Mutations in a helical minibinder against an HD domain-containing protein

The surface covered by the binder lay across several helices and adjoining loops of an HD domain-containing protein from Pseudomonadota, where charged side chains were interspersed with hydrophobic ones. The 63-residue minibinder met it with two helices and their connecting loop.

Target sequence: MKHIRHAFLDELAERFASFGAEPYGESVSQAEHALQCATLAERAGCADSLVIAALLHDIGHLYENPGEIESRDLRHEEVGAHLLRRMLPESVWQPVLLHVAAKRYLCAVDPAYHAGLSPASRHSLALQGGPFDERAAMAFLKAPYAEDAITLRRLDDLGKDPAMRTPELSHFFPALERLLRVDPHQARLRPAS

Starting binder sequence: MIEELEEILEELQEIQRGYKKMIKEFSKAGEAMSPEGEEVAQLYLAVSDAIFNTSKLIKRLKQ

This is the structural model for those sequences.
Amino acid sequence: MKHIRHAFLDELAERFASFGAEPYGESVSQAEHALQCATLAERAGCADSLVIAALLHDIGHLYENPGEIESRDLRHEEVGAHLLRRMLPESVWQPVLLHVAAKRYLCAVDPAYHAGLSPASRHSLALQGGPFDERAAMAFLKAPYAEDAITLRRLDDLGKDPAMRTPELSHFFPALERLLRVDPHQARLRPAS
Amino acid sequence: MIEELEEILEELQEIQRGYKKMIKEFSKAGEAMSPEGEEVAQLYLAVSDAIFNTSKLIKRLKQ
């Protein structure tokens, strides 16, 4: 029953060690970015599900070829959500799925946010379809986890500090293990006594 | 046998790019989270696992 969750933790640690050293922009590694976002979510008092969503929001990049991470694959949030939805609740994978849409939303409703985007983020925004129009922004807010996705996006933007110290990945494993116990496959397997 | 594994790795990477193209097509159609979109994403992830493990074996054998 716990073997799938333990295997995921081992694979996560292994991928962070192997591919997590790839650059995230010019300031930090992919692993550093993930740890910073999760740490900022903890410091903000976010629920464990959003802390873990922040930790894992870019996990789709860890499944790309190393030389291709720099291309800013526009579908990493969809790949990440598909990976996570097999083992984690909607409160984790929905904010991950929506965090790119949250950027488009913030650009539509917050002119200071849009003006403050880095050149790389402005370029990827254009490839993603630009800021939402009014209808799309209203539709985004109707998604069940839109507010969490907005919070996640703001943390994502802050997780670029080369001076920030964070815990190791293993610090987040107790919260992740608690969330992994909501496995749909466990609902179909009757526990021994 | 390193040369054979490197050839296999290149073939896997080409297959992975093919599934990624299909993921993008489903996403553009608004079907990223459909059953078929899910199936293609899971194939992409499975090939990604094979790539990762093949790369590890090559590194170990070069040591």
């Amino acid at each position: 029953m716990k073997h799938i969750r333990h295997a995921f933790l081992d694979e996560l640690a292994e991928r962070f060690a192997s591919f997590g050293a790839e650059p995230y922009g010019e300031s930090v590694s992919q692993a550093e970015h993930a740890l910073q976002c999760a740490t900022l979510a903890e410091r903000a008092g976010c629920a464990d599900s959003l802390v873990i969503a922040a930790l894992l929001h870019d996990i789709g990049h860890l499944y790309e070829n190393p030389g291709e991470i720099e291309s800013r694959d526009l579908r990493h949030e969809e790949v990440g959500a598909h990976l996570l939805r097999r083992m984690l609740p909607e409160s984790v994978w929905q904010p991950v799925l929506l965090h790119v849409a949250a950027k488009r939303y913030l650009c539509a409703v917050d002119p200071a946010y849009h003006a403050g985007l880095s050149p790389a983020s402005r370029h990827s925004l254009a490839l993603q379809g630009g800021p939402f129009d009014e209808r799309a922004a209203m539709a985004f807010l109707k998604a069940p986890y839109a507010e969490d996705a907005i919070t996640l996006r703001r943390l994502d933007d802050l997780g670029k500090d080369p001076a920030m110290r964070t815990p190791e990945l293993s610090h987040f494993f107790p919260a992740l293990e608690r969330l992994l116990r909501v496995d749909p496959h466990q609902a179909r397997l009757r526990p021994a006594s | 046998m390193i040369e054979e594994l490197e050839e296999i790795l290149e073939e896997l990477q080409e297959i992975q790019r093919g599934y990624k193209k299909m993921i993008k097509e489903f996403s553009k159609a608004g079907e990223a989270m459909s059953p078929e979109g899910e199936e293609v994403a899971q194939l992409y992830l499975a090939v990604s696992d094979a790539i990762f493990n093949t790369s590890k074996l090559i590194k170990r054998l070069k040591q």

All structures and binding outcomes described here were predicted by computer, and none was measured. Each step introduced mutations into the best design so far, initially the starting binder.

In step 1, Gln42Asn + Phe52Met left predicted engagement with the target about steady. On the binder's second helix, Asn42 kept a hydrogen bond to target Arg86 but lost the one to the backbone of His82. Met52 lay against target Glu14, Arg15 and Phe19 as phenylalanine had, suggesting that a flexible hydrophobic chain could stand in for the ring. Neither mutation was kept.

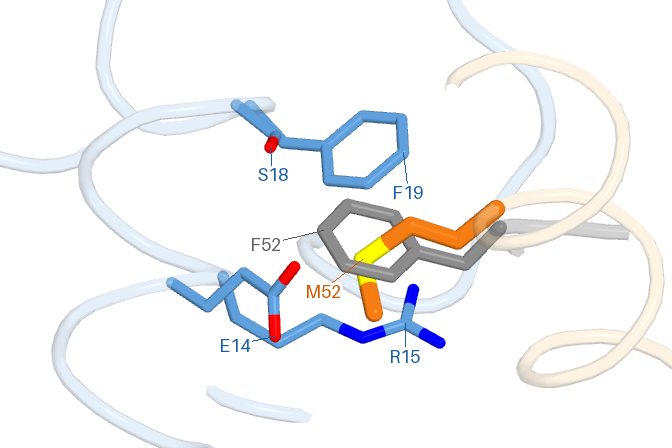
Phe52Met beside target Glu14, Arg15, Ser18 and Phe19, with the old side chain gray, the new one orange and target residues blue. Here and below, any dashes link polar atoms that lie close in one sampled model; the discussion ignores those that don't recur across predictions.

In step 2, Asp49Asn tightened the binder's modelled hold and was carried forward. On the second helix, aspartate had formed a salt bridge with target Arg15 but sat close to the like-charged Glu11. Neutral asparagine hydrogen-bonded to Arg15, probably preserving a useful contact while relieving the repulsion. Binder Ser48 also gained a hydrogen bond to that arginine.

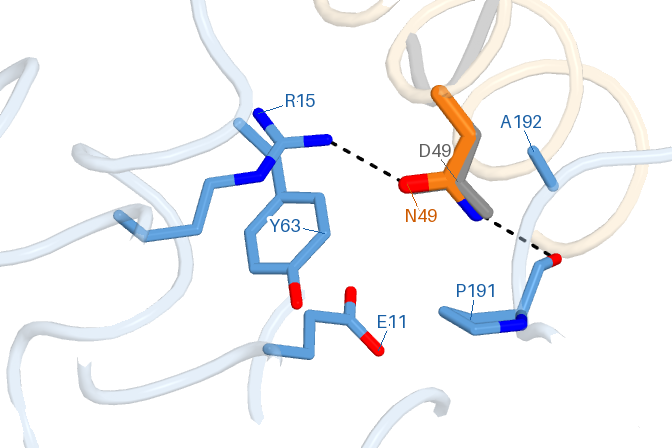
Asp49Asn with target Glu11, Arg15 and Tyr63.

In step 3, Gln16Phe + Gly18Thr gave higher predicted affinity, and both first-helix mutations were retained. Gln16 had hydrogen-bonded to target Asn65 and the Tyr63 backbone, whereas Phe16 rested against Glu64 and Asn65. Binder Arg17 and Lys20 lost their salt bridges. Position 18 made no lasting contact before or after, so ring packing on the target loop was the likelier explanation, although the mutations were not separated.

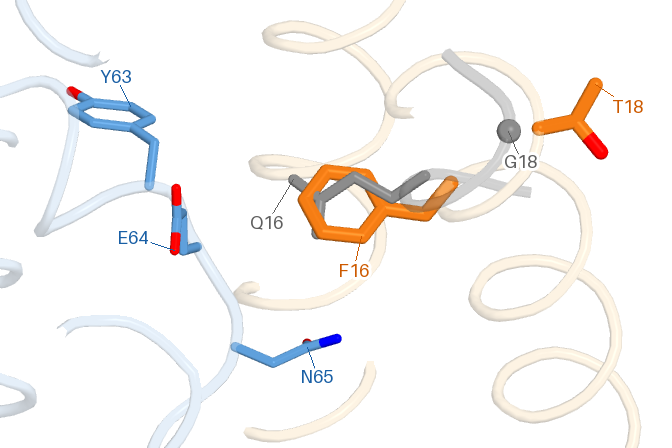
Gln16Phe + Gly18Thr with target Tyr63, Glu64 and Asn65.

In step 4, Lys56Arg was predicted to perform on par with the best design so far. Either positive side chain formed a salt bridge from the second helix to target Glu14, and lysine stayed.

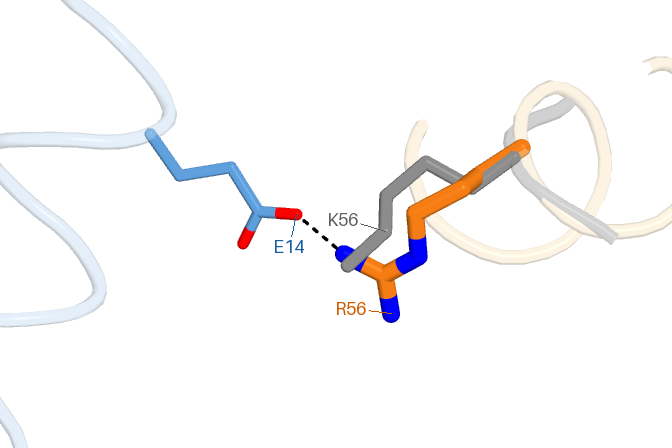
Lys56Arg with target Glu14.

In step 5, Met33Ala + Glu38Ser made predicted engagement fade sharply. Met33, in the binder's loop, had nestled against target His82, Trp93 and Leu97, while binder Glu38 had touched target His82 and formed a salt bridge with Arg85. With both shortened, the binder adopted another pose in which the replacements only grazed target Arg43. One or both original side chains probably anchored this end, and both stayed.

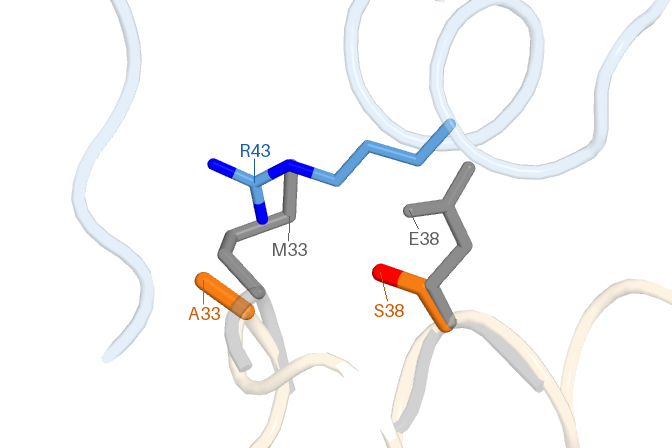
Met33Ala + Glu38Ser near target Arg43, with the earlier binder overlaid on the variant's pose.

In step 6, Lys20Leu loosened the computed hold and was discarded. The lysine had only brushed target Glu68 and Leu74, and leucine made similarly faint contact with Ile69 and Leu74. Binder Gln13 lost its hydrogen bond to target Asn65. These contacts explained little, although positive charge near this acidic loop may have helped.

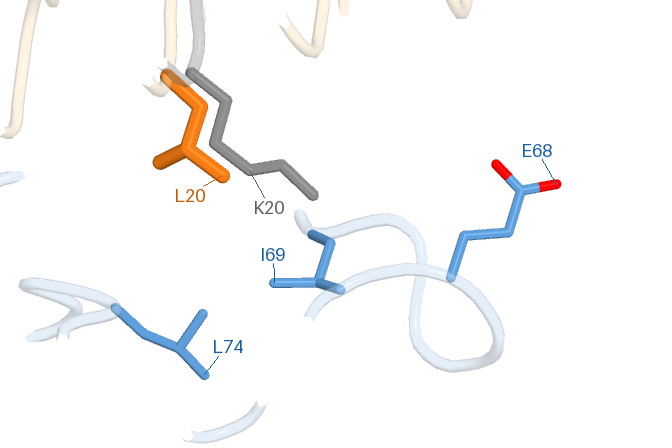
Lys20Leu with target Glu68, Ile69 and Leu74.

In step 7, Ser27Glu + Asn49Gln gave far lower predicted affinity and was dropped. Binder Ser27, on the first helix, had hydrogen-bonded to target Glu78, and binder Asn49 to target Arg15. The variant could not be placed reliably, so repulsion between the new glutamate and Glu78 remained only a plausible cause.

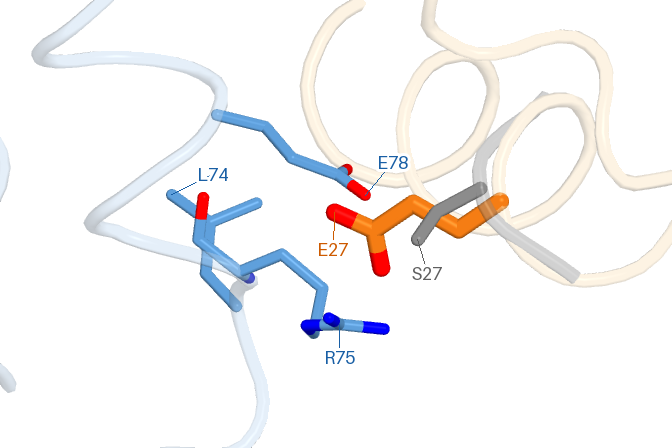
Ser27Glu near target Leu74, Arg75 and Glu78, with the variant overlaid on the earlier design's pose.

In step 8, Tyr44Lys + Phe52Leu was predicted to perform far worse than the best design so far and was not kept. Tyr44 had covered target Leu74 and Val79, and Phe52 had spanned target Glu14, Arg15, Ser18 and Phe19. No dependable pose emerged. Removing both rings from the second helix probably sacrificed packing, while lysine would have brought charge to a hydrophobic patch.

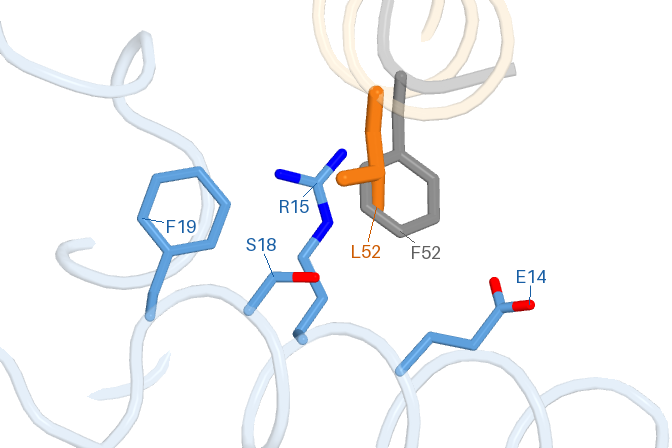
Phe52Leu with target Glu14, Arg15, Ser18 and Phe19.

In step 9, Phe16Lys + Met33Asp greatly weakened expected engagement and was rejected. Phe16 had rested on target Glu64 and Asn65, and Met33 on target His82, Trp93 and Leu97. The new contacts were uncertain, but a short, charged aspartate seemed poorly suited to the methionine's largely nonpolar site.

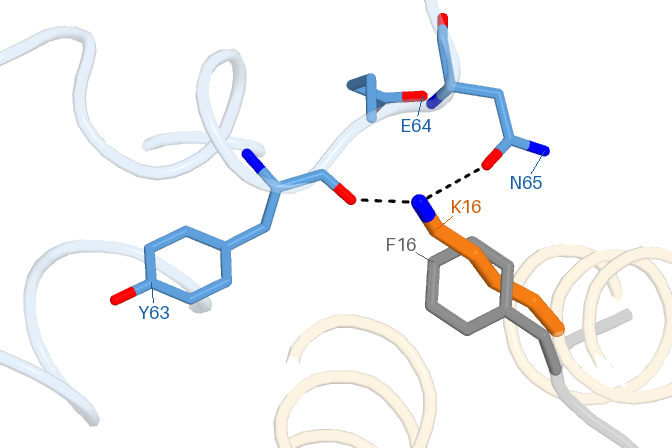
Phe16Lys with target Tyr63, Glu64 and Asn65.

In step 10, Tyr44Phe left the modelled hold looser, so tyrosine stayed. The ring still met target Leu74 and Val79, although binder Ile23 lost contact with that valine. This single mutation pointed to a role for the hydroxyl, which the ring's unchanged contacts did not explain.

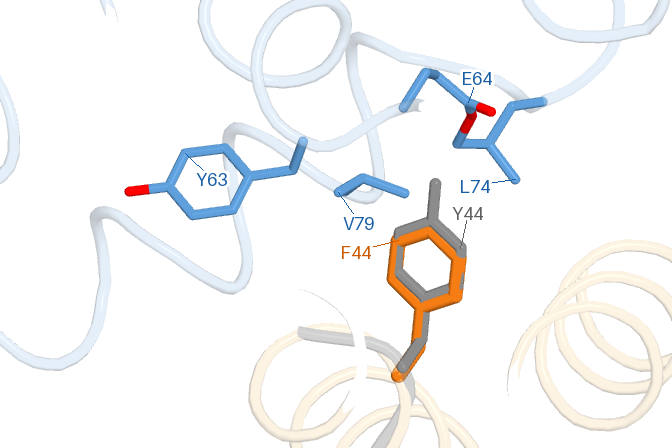
Tyr44Phe with target Tyr63, Glu64, Leu74 and Val79.

In step 11, Phe16Ala + Gln42Trp lowered predicted affinity and was set aside. Ala16 only skimmed target Asn65 and Glu68. Trp42 kept the hydrogen bond to the target's His82 backbone and lay against His82, Leu83 and Arg86, but lost glutamine's hydrogen bond to Arg86. The added packing apparently did not offset the losses, which included the ring at position 16.

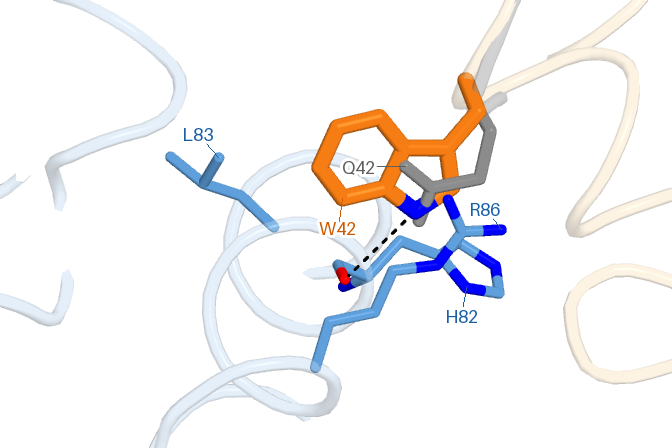
Gln42Trp with target His82, Leu83 and Arg86.

In step 12, Lys24Leu + Phe52Ile was computed to perform far worse than the best design so far and was discarded. No reliable arrangement of the complex was found. Leucine could not replace the salt bridge from first-helix Lys24 to target Asp73, and branched isoleucine may have fitted poorly where Phe52 had met target Arg15 and Phe19.

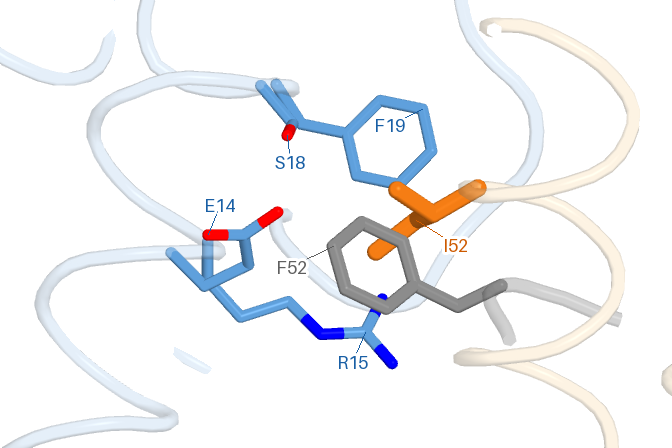
Phe52Ile with target Glu14, Arg15, Ser18 and Phe19.

In step 13, Phe16Tyr + Lys24Arg weakened predicted engagement and was not retained. Tyr16 stayed against target Asn65 and hydrogen-bonded to its backbone, but no longer covered Glu64. Arg24 scarcely reached target Asp73, with which lysine had formed a salt bridge. Both conservative mutations thus gave up a contact, and either could have been responsible.

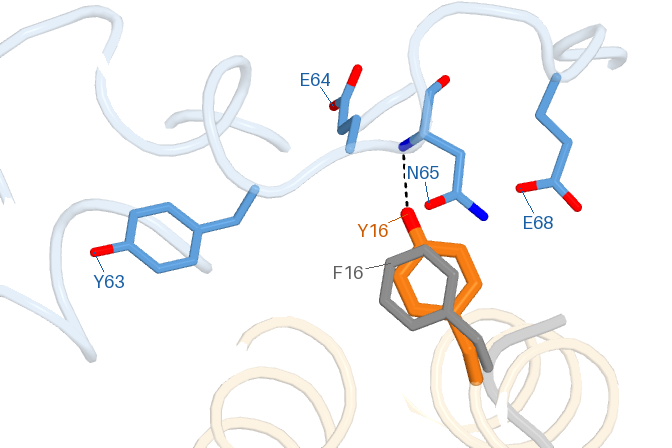
Phe16Tyr with target Tyr63, Glu64, Asn65 and Glu68.

In step 14, Gln13Thr + Phe52Asp loosened the expected hold and was dropped. The shorter Thr13 lost the hydrogen bond to target Asn65. Asp52 still touched target Phe19 but surrendered the ring's other packing and placed a negative charge near target Glu14, probably causing repulsion.

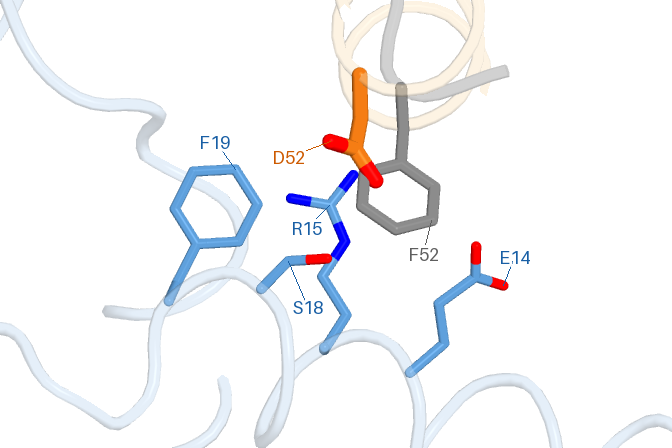
Phe52Asp with target Glu14, Arg15, Ser18 and Phe19.

In step 15, Lys24Asp + Ser27Glu gave much lower computed affinity and was rejected. Both new carboxylates formed salt bridges with target Arg75. However, the bridge to target Asp73 disappeared, and the serine's hydrogen bond to target Glu78 gave way to a close approach of like charges. Pairing with the arginine apparently could not compensate for its acidic neighbours.

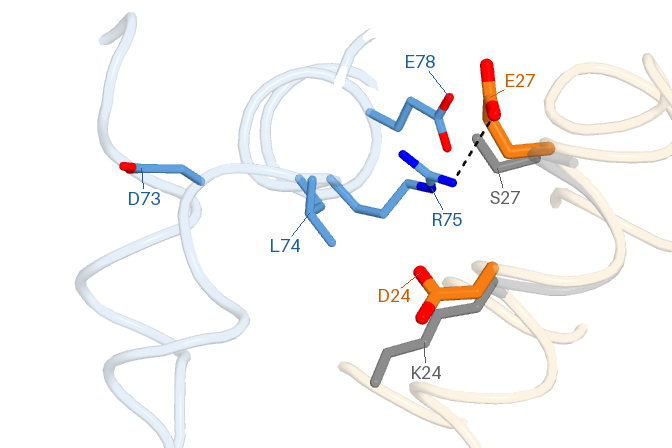
Lys24Asp + Ser27Glu with target Asp73, Leu74, Arg75 and Glu78.

In step 16, Tyr44His + Phe52Lys was predicted to perform far worse than the best design so far and was not kept. His44 retained contact with target Val79 but lost Leu74. Lys52 formed a salt bridge with target Glu14 and lay along Arg15, but left Ser18 and Phe19 uncovered. The new charge pair seemed a poor exchange for the lost packing.

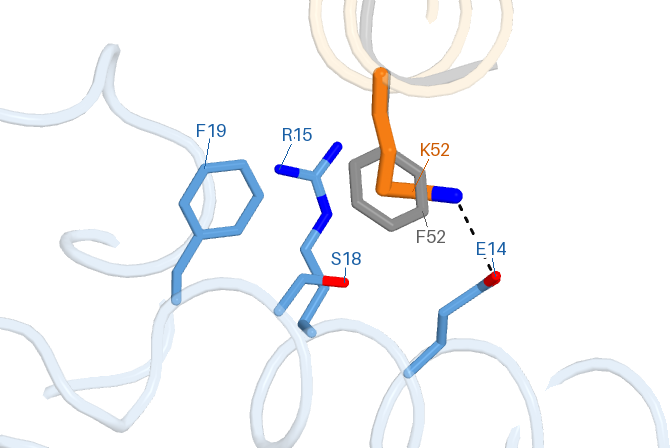
Phe52Lys with target Glu14, Arg15, Ser18 and Phe19.

In step 17, Phe16Met + Lys20Gln left modelled engagement roughly unchanged and was not adopted. The binder took a different pose, with Met16 against target Arg154 instead of Glu64 and Asn65, and Gln20 making no persistent contact. The result therefore said little about how either residue suited the original site.

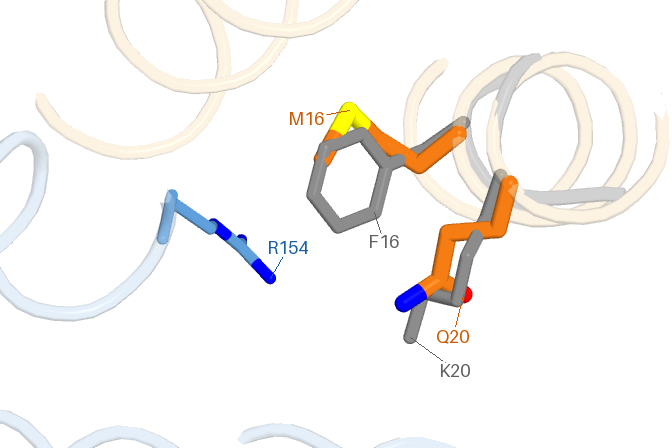
Phe16Met + Lys20Gln near target Arg154, with the earlier binder overlaid on the variant's pose.

In step 18, Glu25Lys + Ala41Tyr tightened the predicted hold, and both mutations were kept. On the second helix, Ala41 had touched only target His82. Tyr41 extended across target Glu78, Val79 and His82 and hydrogen-bonded to Glu78, while binder Ile23 and Leu45 lost contact with that valine. The tyrosine probably filled this space better. Position 25 had no stable contact in either form, although its charge reversal may also have contributed.

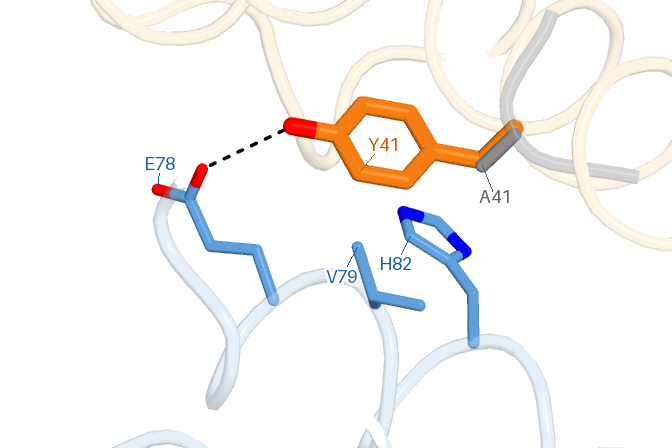
Ala41Tyr with target Glu78, Val79 and His82.

The best design overall carried Gln16Phe + Gly18Thr + Glu25Lys + Ala41Tyr + Asp49Asn. It was predicted to bind far better than the starting binder, with a confidently modelled interface.

Final binder sequence: MIEELEEILEELQEIFRTYKKMIKKFSKAGEAMSPEGEEVYQLYLAVSNAIFNTSKLIKRLKQ

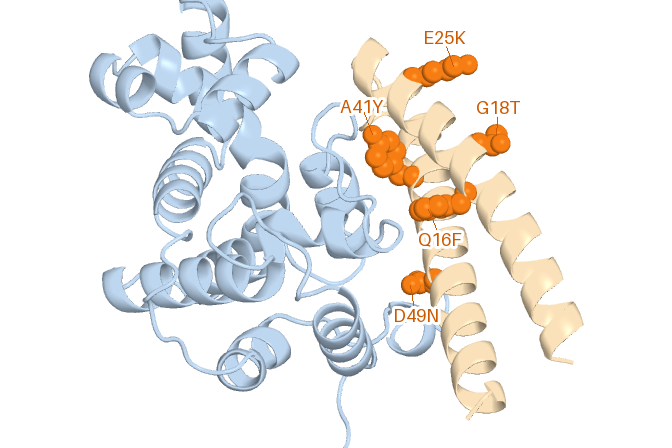
The final complex, with the target pale blue, the binder pale orange and side chains that differ from the start as orange spheres.

Taken together, the predictions favored a binder with broad aromatic and hydrophobic packing: Phe16 on target Asn65, Met33 against target His82, Trp93 and Leu97, Tyr41 and Tyr44 around target Val79, and Phe52, or possibly methionine, over target Arg15 and Phe19. Around these, they favored neutral hydrogen-bonding residues, with Ser27 facing target Glu78 and Asn49 facing target Arg15. The preferred design also matched charges, setting Lys20 and Lys24 along the target's acidic loop, Glu38 by target Arg85 and Arg86, and lysine at position 56, where arginine served about equally, by target Glu14.

The predictions disfavored acidic residues at binder positions 24, 27 and 49, small or charged replacements at the packing positions, branched aliphatic residues at 52, leucine at 20 and removal of the Tyr44 hydroxyl. Only the preferences at positions 20, 44, 49 and 56 had support from single mutations, and the rest were inferred from pairs.